A histidine midway along a beta strand marked the centre of this site on an IS200/IS605 family transposase from Bacillaceae. The starting design, a 63-residue minibinder, paired its own strand with that one, laid a helix alongside, and reached the target's helices with a tryptophan-bearing loop. Every structure and binding outcome here came from prediction rather than measurement.

Target sequence: MSEYNRNRHARYKLTYHLVVVTKYRKKCISQNMMKRLKEITDSLFEKWNCQVIEMNGEEDHIHILFDAPPQINLVNTINSYKTVTSRYIRKEFSQELSRFYWKPYF

Starting binder: VVDEDDPGSIWLRTVVVELSVRPRDAELTPEYLRRLRRLAREHARRVMEQVDREEREEERRRR

Modelled complex:
Amino acid sequence: MSEYNRNRHARYKLTYHLVVVTKYRKKCISQNMMKRLKEITDSLFEKWNCQVIEMNGEEDHIHILFDAPPQINLVNTINSYKTVTSRYIRKEFSQELSRFYWKPYF
Amino acid sequence: VVDEDDPGSIWLRTVVVELSVRPRDAELTPEYLRRLRRLAREHARRVMEQVDREEREEERRRR
């Protein structure tokens, strides 16, 4: 009776601003990479019931203005964003990134 | 403190801040959106200034 947790939709929403900076501030985000990041971002945020209001960026960072429901687990959401986007971009753009991130693997 | 859990990540820093609260069905007027953009720009500036400061400190420690 005091908890009404199954059928409740929030009557308000929160607007957040997320800034994501590349490792070592390398200017590695190309136009193709930015386009792909936008596709991934839109897909992920849709799954989280978030609405991307605006996504902008430069070669060394992106920032995202978005609405979220108040029940969002923000820490988990941001951690998932980092992990998923990094994995896709590293896989799909490995050649471009190799010029900026020289990992020793012999 | 927020540590990076994935050392192979392409990201150095992620920072999120709450800018506003509004009713779910309230629309983003152009004036309201302009205010959000101003706050977001200020937030981004602070983040990038902090990153720049950290880079200068790291460079000094190399000596």

Step 1 combined G8W, E18L and S20T, and the interaction with the target was predicted to be essentially unaffected. Binder Trp8 kept glycine's backbone hydrogen bond to target Arg90. On the binder strand, Leu18 reached target Leu14 as well as Tyr16, and Thr20 leaned against target Thr15. The added contact brought no clear benefit, so the parent sequence stayed.

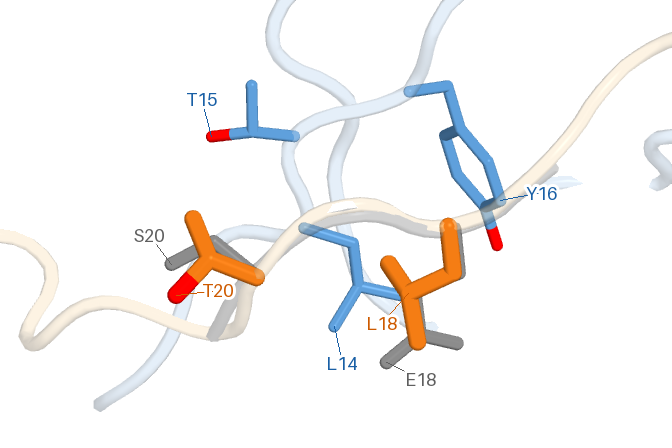
E18L and S20T beside target Leu14, Thr15 and Tyr16, with old side chains gray, new ones orange and target residues blue. In every panel, a dashed line is a polar contact in that particular model; the description keeps to bonds found in a majority of the models.

Step 2 tried E55A, which gave no appreciable change in predicted affinity. Glu55, on the binder helix, had only grazed target Tyr24, so alanine probably had little to lose. The edit was not kept.

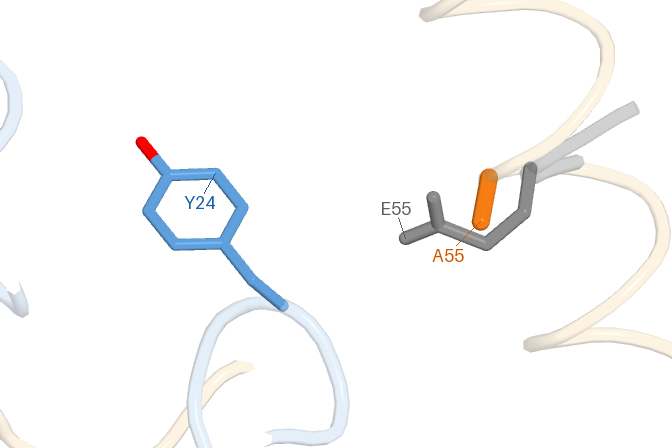
E55A near target Tyr24.

Step 3 introduced H43K, and engagement with the target likely faded sharply. From the binder helix, His43 had hydrogen-bonded to target His17 and rested against it and Val19; lysine merely brushed His17. A flexible, charged chain seemed a poor substitute for a compact polar ring, and it was discarded.

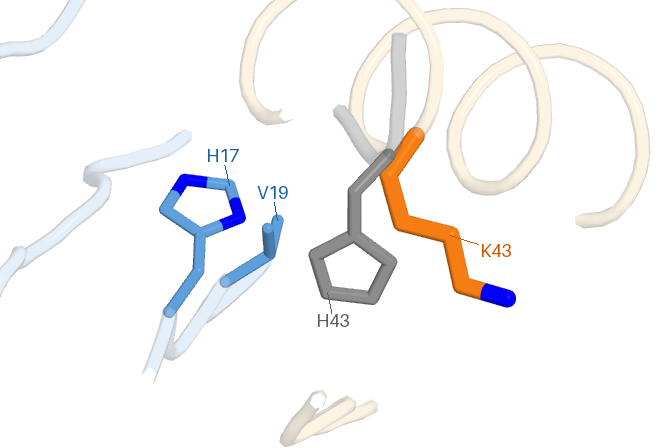
H43K beside target His17 and Val19.

When V17K was applied in step 4, binding was predicted to strengthen. Valine and lysine at this binder strand position made the same backbone pairing with target His17, so the contacts did not explain the gain. The variant became the parent sequence.

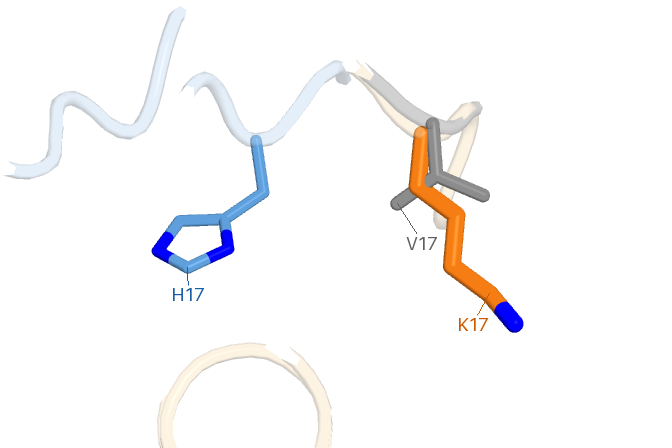
V17K opposite target His17.

Step 5 made D6Q, K17I and R37N, and the modelled interaction suffered. Asn37 on the binder helix lost arginine's salt bridge to target Glu54. Binder Ile17 kept the strand pairing but undid the favorable lysine, while Gln6 in the loop only skimmed target Thr83 and Arg90. Either the lost bridge or the lost lysine could have mattered, and none of the edits was retained.

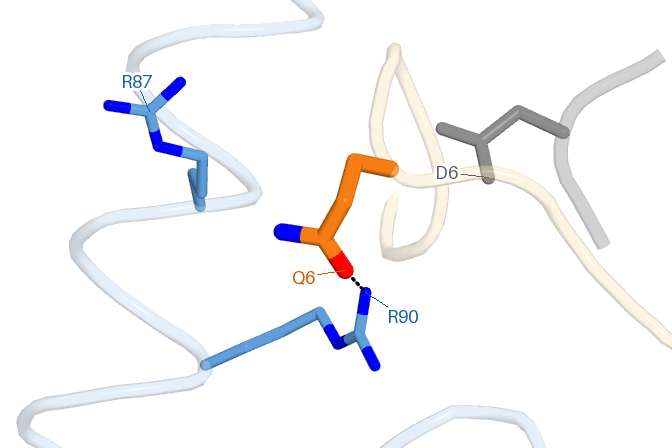
D6Q near target Arg87 and Arg90, with the old binder overlaid on the new pose.

Step 6 brought R13Y, S20A and M48L, for a gain in predicted affinity. On the binder strand, Tyr13 and Ala20 preserved the pairing with target Val21 and Thr15. On the helix, Leu48 matched methionine's contacts with target Val21, Arg25 and His61 and added a backbone hydrogen bond to Arg25. Binder Ala26 also gained a backbone bond to target Lys13. No edit could be credited alone, and all three entered the parent sequence.

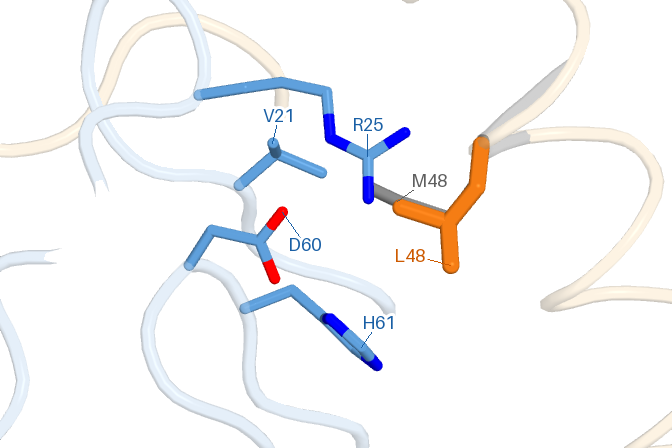
M48L among target Val21, Arg25, Asp60 and His61.

With D5L, L33A and L48E in step 7, engagement likely weakened greatly. Binder position 5 stayed clear of the target, and Ala33 gave up only glancing contacts. Glu48 remained against target Arg25 but left Val21 and His61, suggesting that a carboxylate suited this partly nonpolar patch poorly. The parent sequence stood.

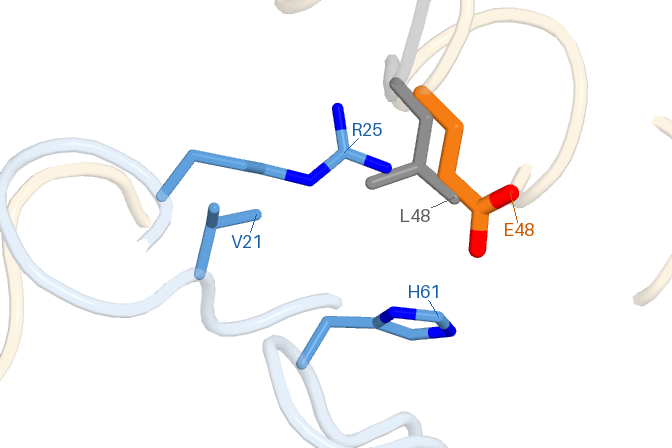
L48E with target Val21, Arg25 and His61.

When A40T, L48E and D52W were applied to the binder helix in step 8, binding was expected to weaken severely. Thr40 still lay against target His17, but Trp52 lost aspartate's salt bridge to target Arg25. Glu48 formed its own bridge to that arginine while again leaving Val21 and His61. The relocated charge pair apparently could not compensate, and the set was dropped.

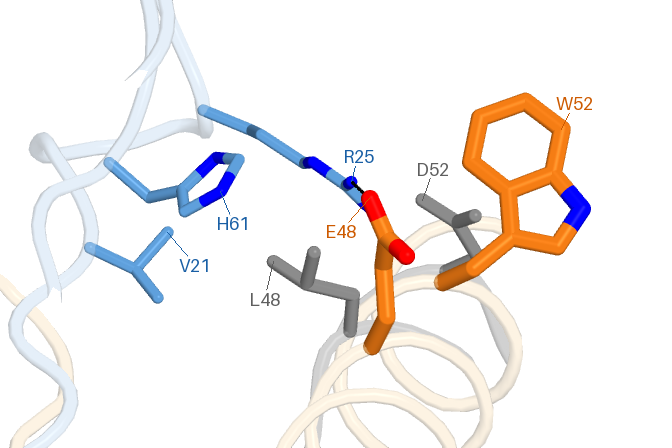
L48E and D52W around target Val21, Arg25 and His61.

Step 9 placed Y13S, V16L and A20H on the binder strand, and the predicted interaction suffered badly. Ser13 lost tyrosine's side-chain contact with target Val21, and Leu16 traded target Ile78 for Phe66. His20 kept its backbone pairing, but nearby binder Arg22 and Ala26 lost hydrogen bonds to target Thr15 and Lys13. The larger side chains may have disturbed the strand's fit; the edits were set aside.

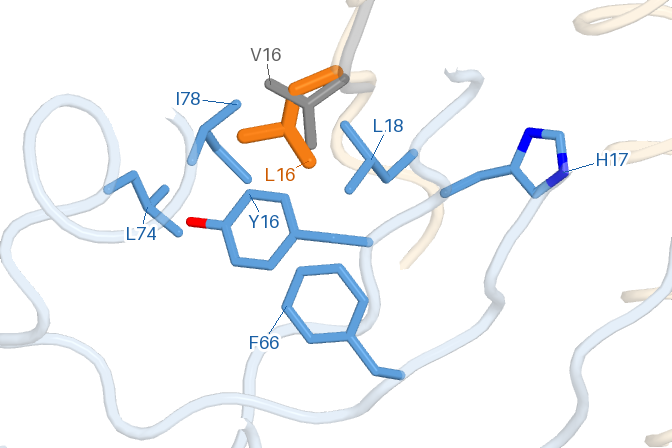
V16L among target Tyr16, Leu18, Phe66, Leu74 and Ile78.

Step 10 tested L48E alone and gave a large loss in predicted affinity. Glutamate scarcely reached target Arg25 and abandoned Val21 and His61, and the distant bonds from binder Arg22 and Ala26 disappeared too. This edit could therefore have accounted for the losses in steps 7 and 8, probably by replacing a nonpolar surface with a charge that favors water. Leucine stayed.

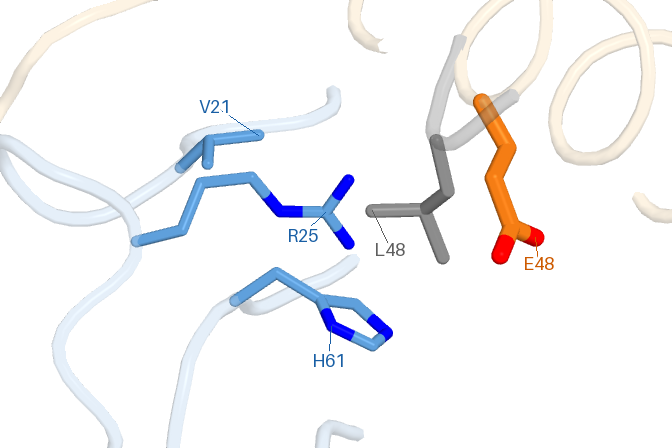
L48E alone, with target Val21, Arg25 and His61.

Under I10P, V15D and A20G in step 11, engagement likely remained about steady. Pro10 in the binder loop kept its backbone bond to target Lys23 and touched Phe106, but lost isoleucine's contacts with Ile89, Arg90 and Tyr101. Binder Asp15 and Gly20 preserved the strand pairing. The loop seemed able to rearrange at little net cost, and the parent sequence was unchanged.

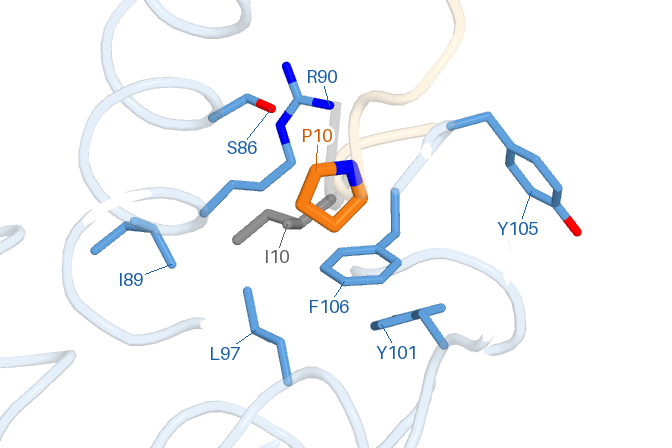
I10P near target Ser86, Ile89, Arg90, Tyr101 and Phe106.

When K17Y, A20L and V21I were applied in step 12, binding was predicted to weaken greatly. Binder Tyr17 and Leu20 kept their backbone pairing, and Ile21 met target Tyr12 and Leu14 as valine had. Downstream, binder Arg22, Arg24 and Ala26 each lost contact, with target Thr15, Tyr12 and Lys13 respectively. As in step 9, bulk at position 20 was a suspect, though removing Lys17 may also have contributed. Nothing was carried forward.

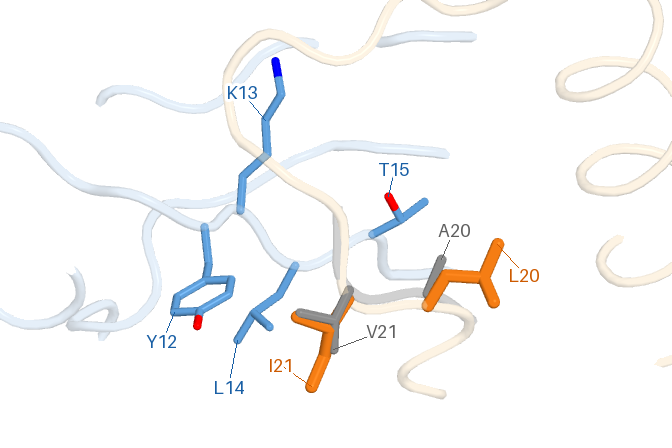
V21I and A20L along target Tyr12, Lys13, Leu14 and Thr15.

Step 13 combined I10A, Y13R and R24S, leaving the modelled interaction largely unaffected. Binder Ala10 let go of the target, and Arg13 kept only its backbone pairing with target Val21. Ser24, in the loop after the strand, hydrogen-bonded to the backbone of target Ala10 and Tyr12. A new salt bridge from binder Asp6 to target Arg90 may have offset the losses. The parent sequence was retained.

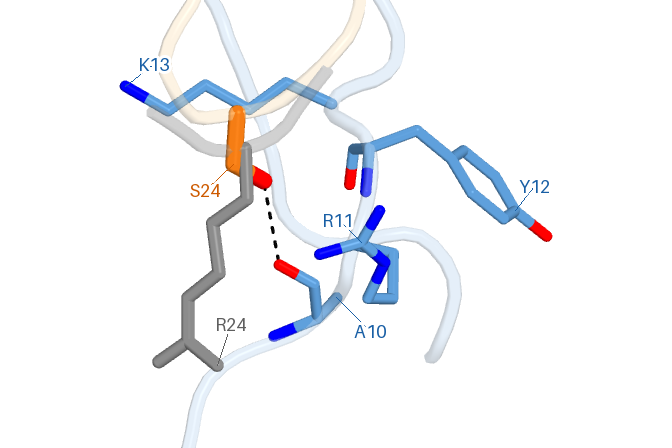
R24S beside target Ala10, Arg11, Tyr12 and Lys13.

Step 14 put A40N, H43Y and V51Q on the binder helix and gave a steep loss in predicted affinity. Ala40 and His43 had rested on target His17, and Val51 on target Val21 and Arg25. The variant could not be placed reliably, so its contacts were unknown. Crowding around the histidine was one possible cause, and the edits were rejected.

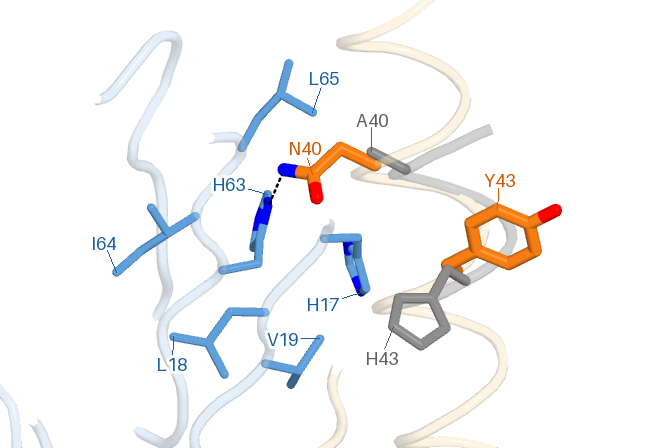
A40N and H43Y near target His17, Val19, His63 and Leu65.

With P7Q, E18D and A26E in step 15, engagement likely faded. Binder Gln7 made only fleeting contact with target Lys23 and Arg90, and Asp18 stayed against target Tyr16. Glu26 lost alanine's backbone bond to target Lys13 and formed no salt bridge in return. That loop change may have contributed, and the parent sequence stayed.

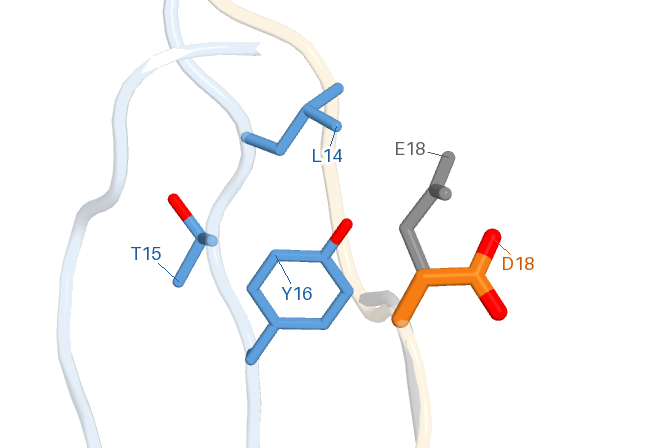
E18D beside target Leu14, Thr15 and Tyr16.

When V15E, E18Q and A44L were applied in step 16, binding was expected to strengthen. Binder Glu15 and Gln18 kept their predecessors' contacts with target Val19 and Tyr16. On the helix, Ala44 had hardly reached the target, whereas Leu44 settled against Val19, His61 and His63, although binder Leu48 slipped off target Val21. Filling that gap was a plausible source of the gain, but was not tested alone. All three edits joined the parent sequence.

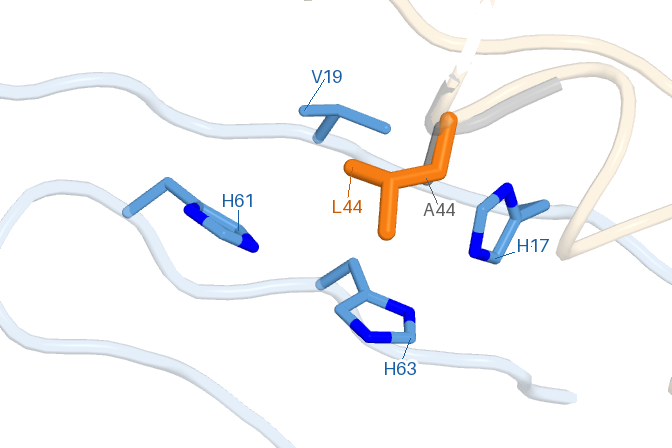
A44L with target His17, Val19, His61 and His63.

Step 17 made W11T, L19T and R22T, and the predicted interaction suffered. Binder Trp11 had nestled among target Val20, Val21, Thr22, Ile29, Leu37, Ile62 and Lys82, hydrogen-bonding to Thr85. Threonine instead lay by target Lys23, Tyr105 and Phe106, and neighboring loop bonds broke. Binder Thr19 left target His17, and Thr22 lost arginine's salt bridge to target Asp67 and side-chain bond to Thr15. Any of these losses could have counted, and the edits were not adopted.

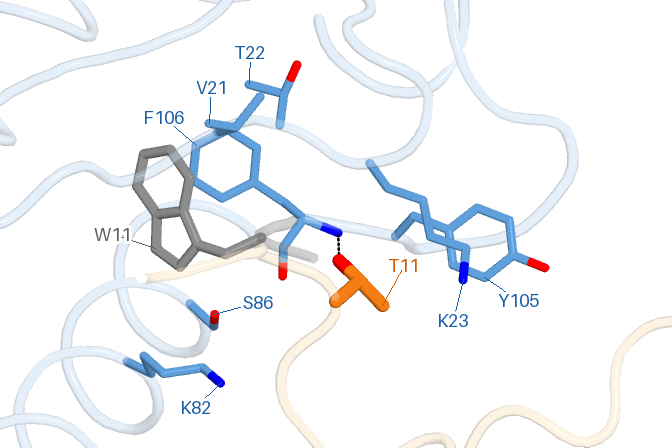
W11T near target Val21, Thr22, Lys23, Lys82, Tyr105 and Phe106.

The best design was the step 16 variant, carrying R13Y, V15E, V17K, E18Q, S20A, A44L and M48L. It was predicted to bind far better than the start, with a confidently modelled interface.

Final binder: VVDEDDPGSIWLYTEVKQLAVRPRDAELTPEYLRRLRRLAREHLRRVLEQVDREEREEERRRR

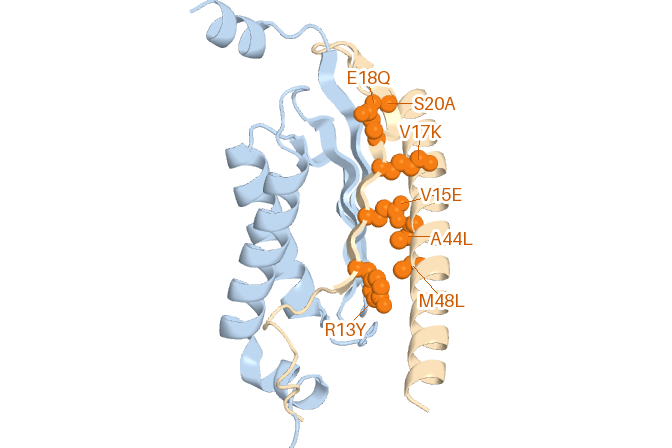
The final complex, with the target pale blue, the binder pale orange and side chains changed from the start as orange spheres.

Overall, the predictions favored a binder strand, residues 12 to 22, paired backbone to backbone with target Lys13 through Val21. Lysine beat valine at binder position 17, and small residues suited position 20, where histidine and leucine appeared only in much poorer variants. On the helix, they favored His43 against target His17 and leucine at 48 by target Arg25 and His61. Leu44 over target Val19, Trp11 in its mostly hydrophobic pocket, and salt bridges from binder Arg22, Arg37 and Asp52 to target Asp67, Glu54 and Arg25 also looked worth keeping, though only combined edits supported them. Binder positions 10 and 55 appeared more forgiving. The clearest things to avoid were lysine at 43 and glutamate at 48, each enough alone to cause a large predicted loss.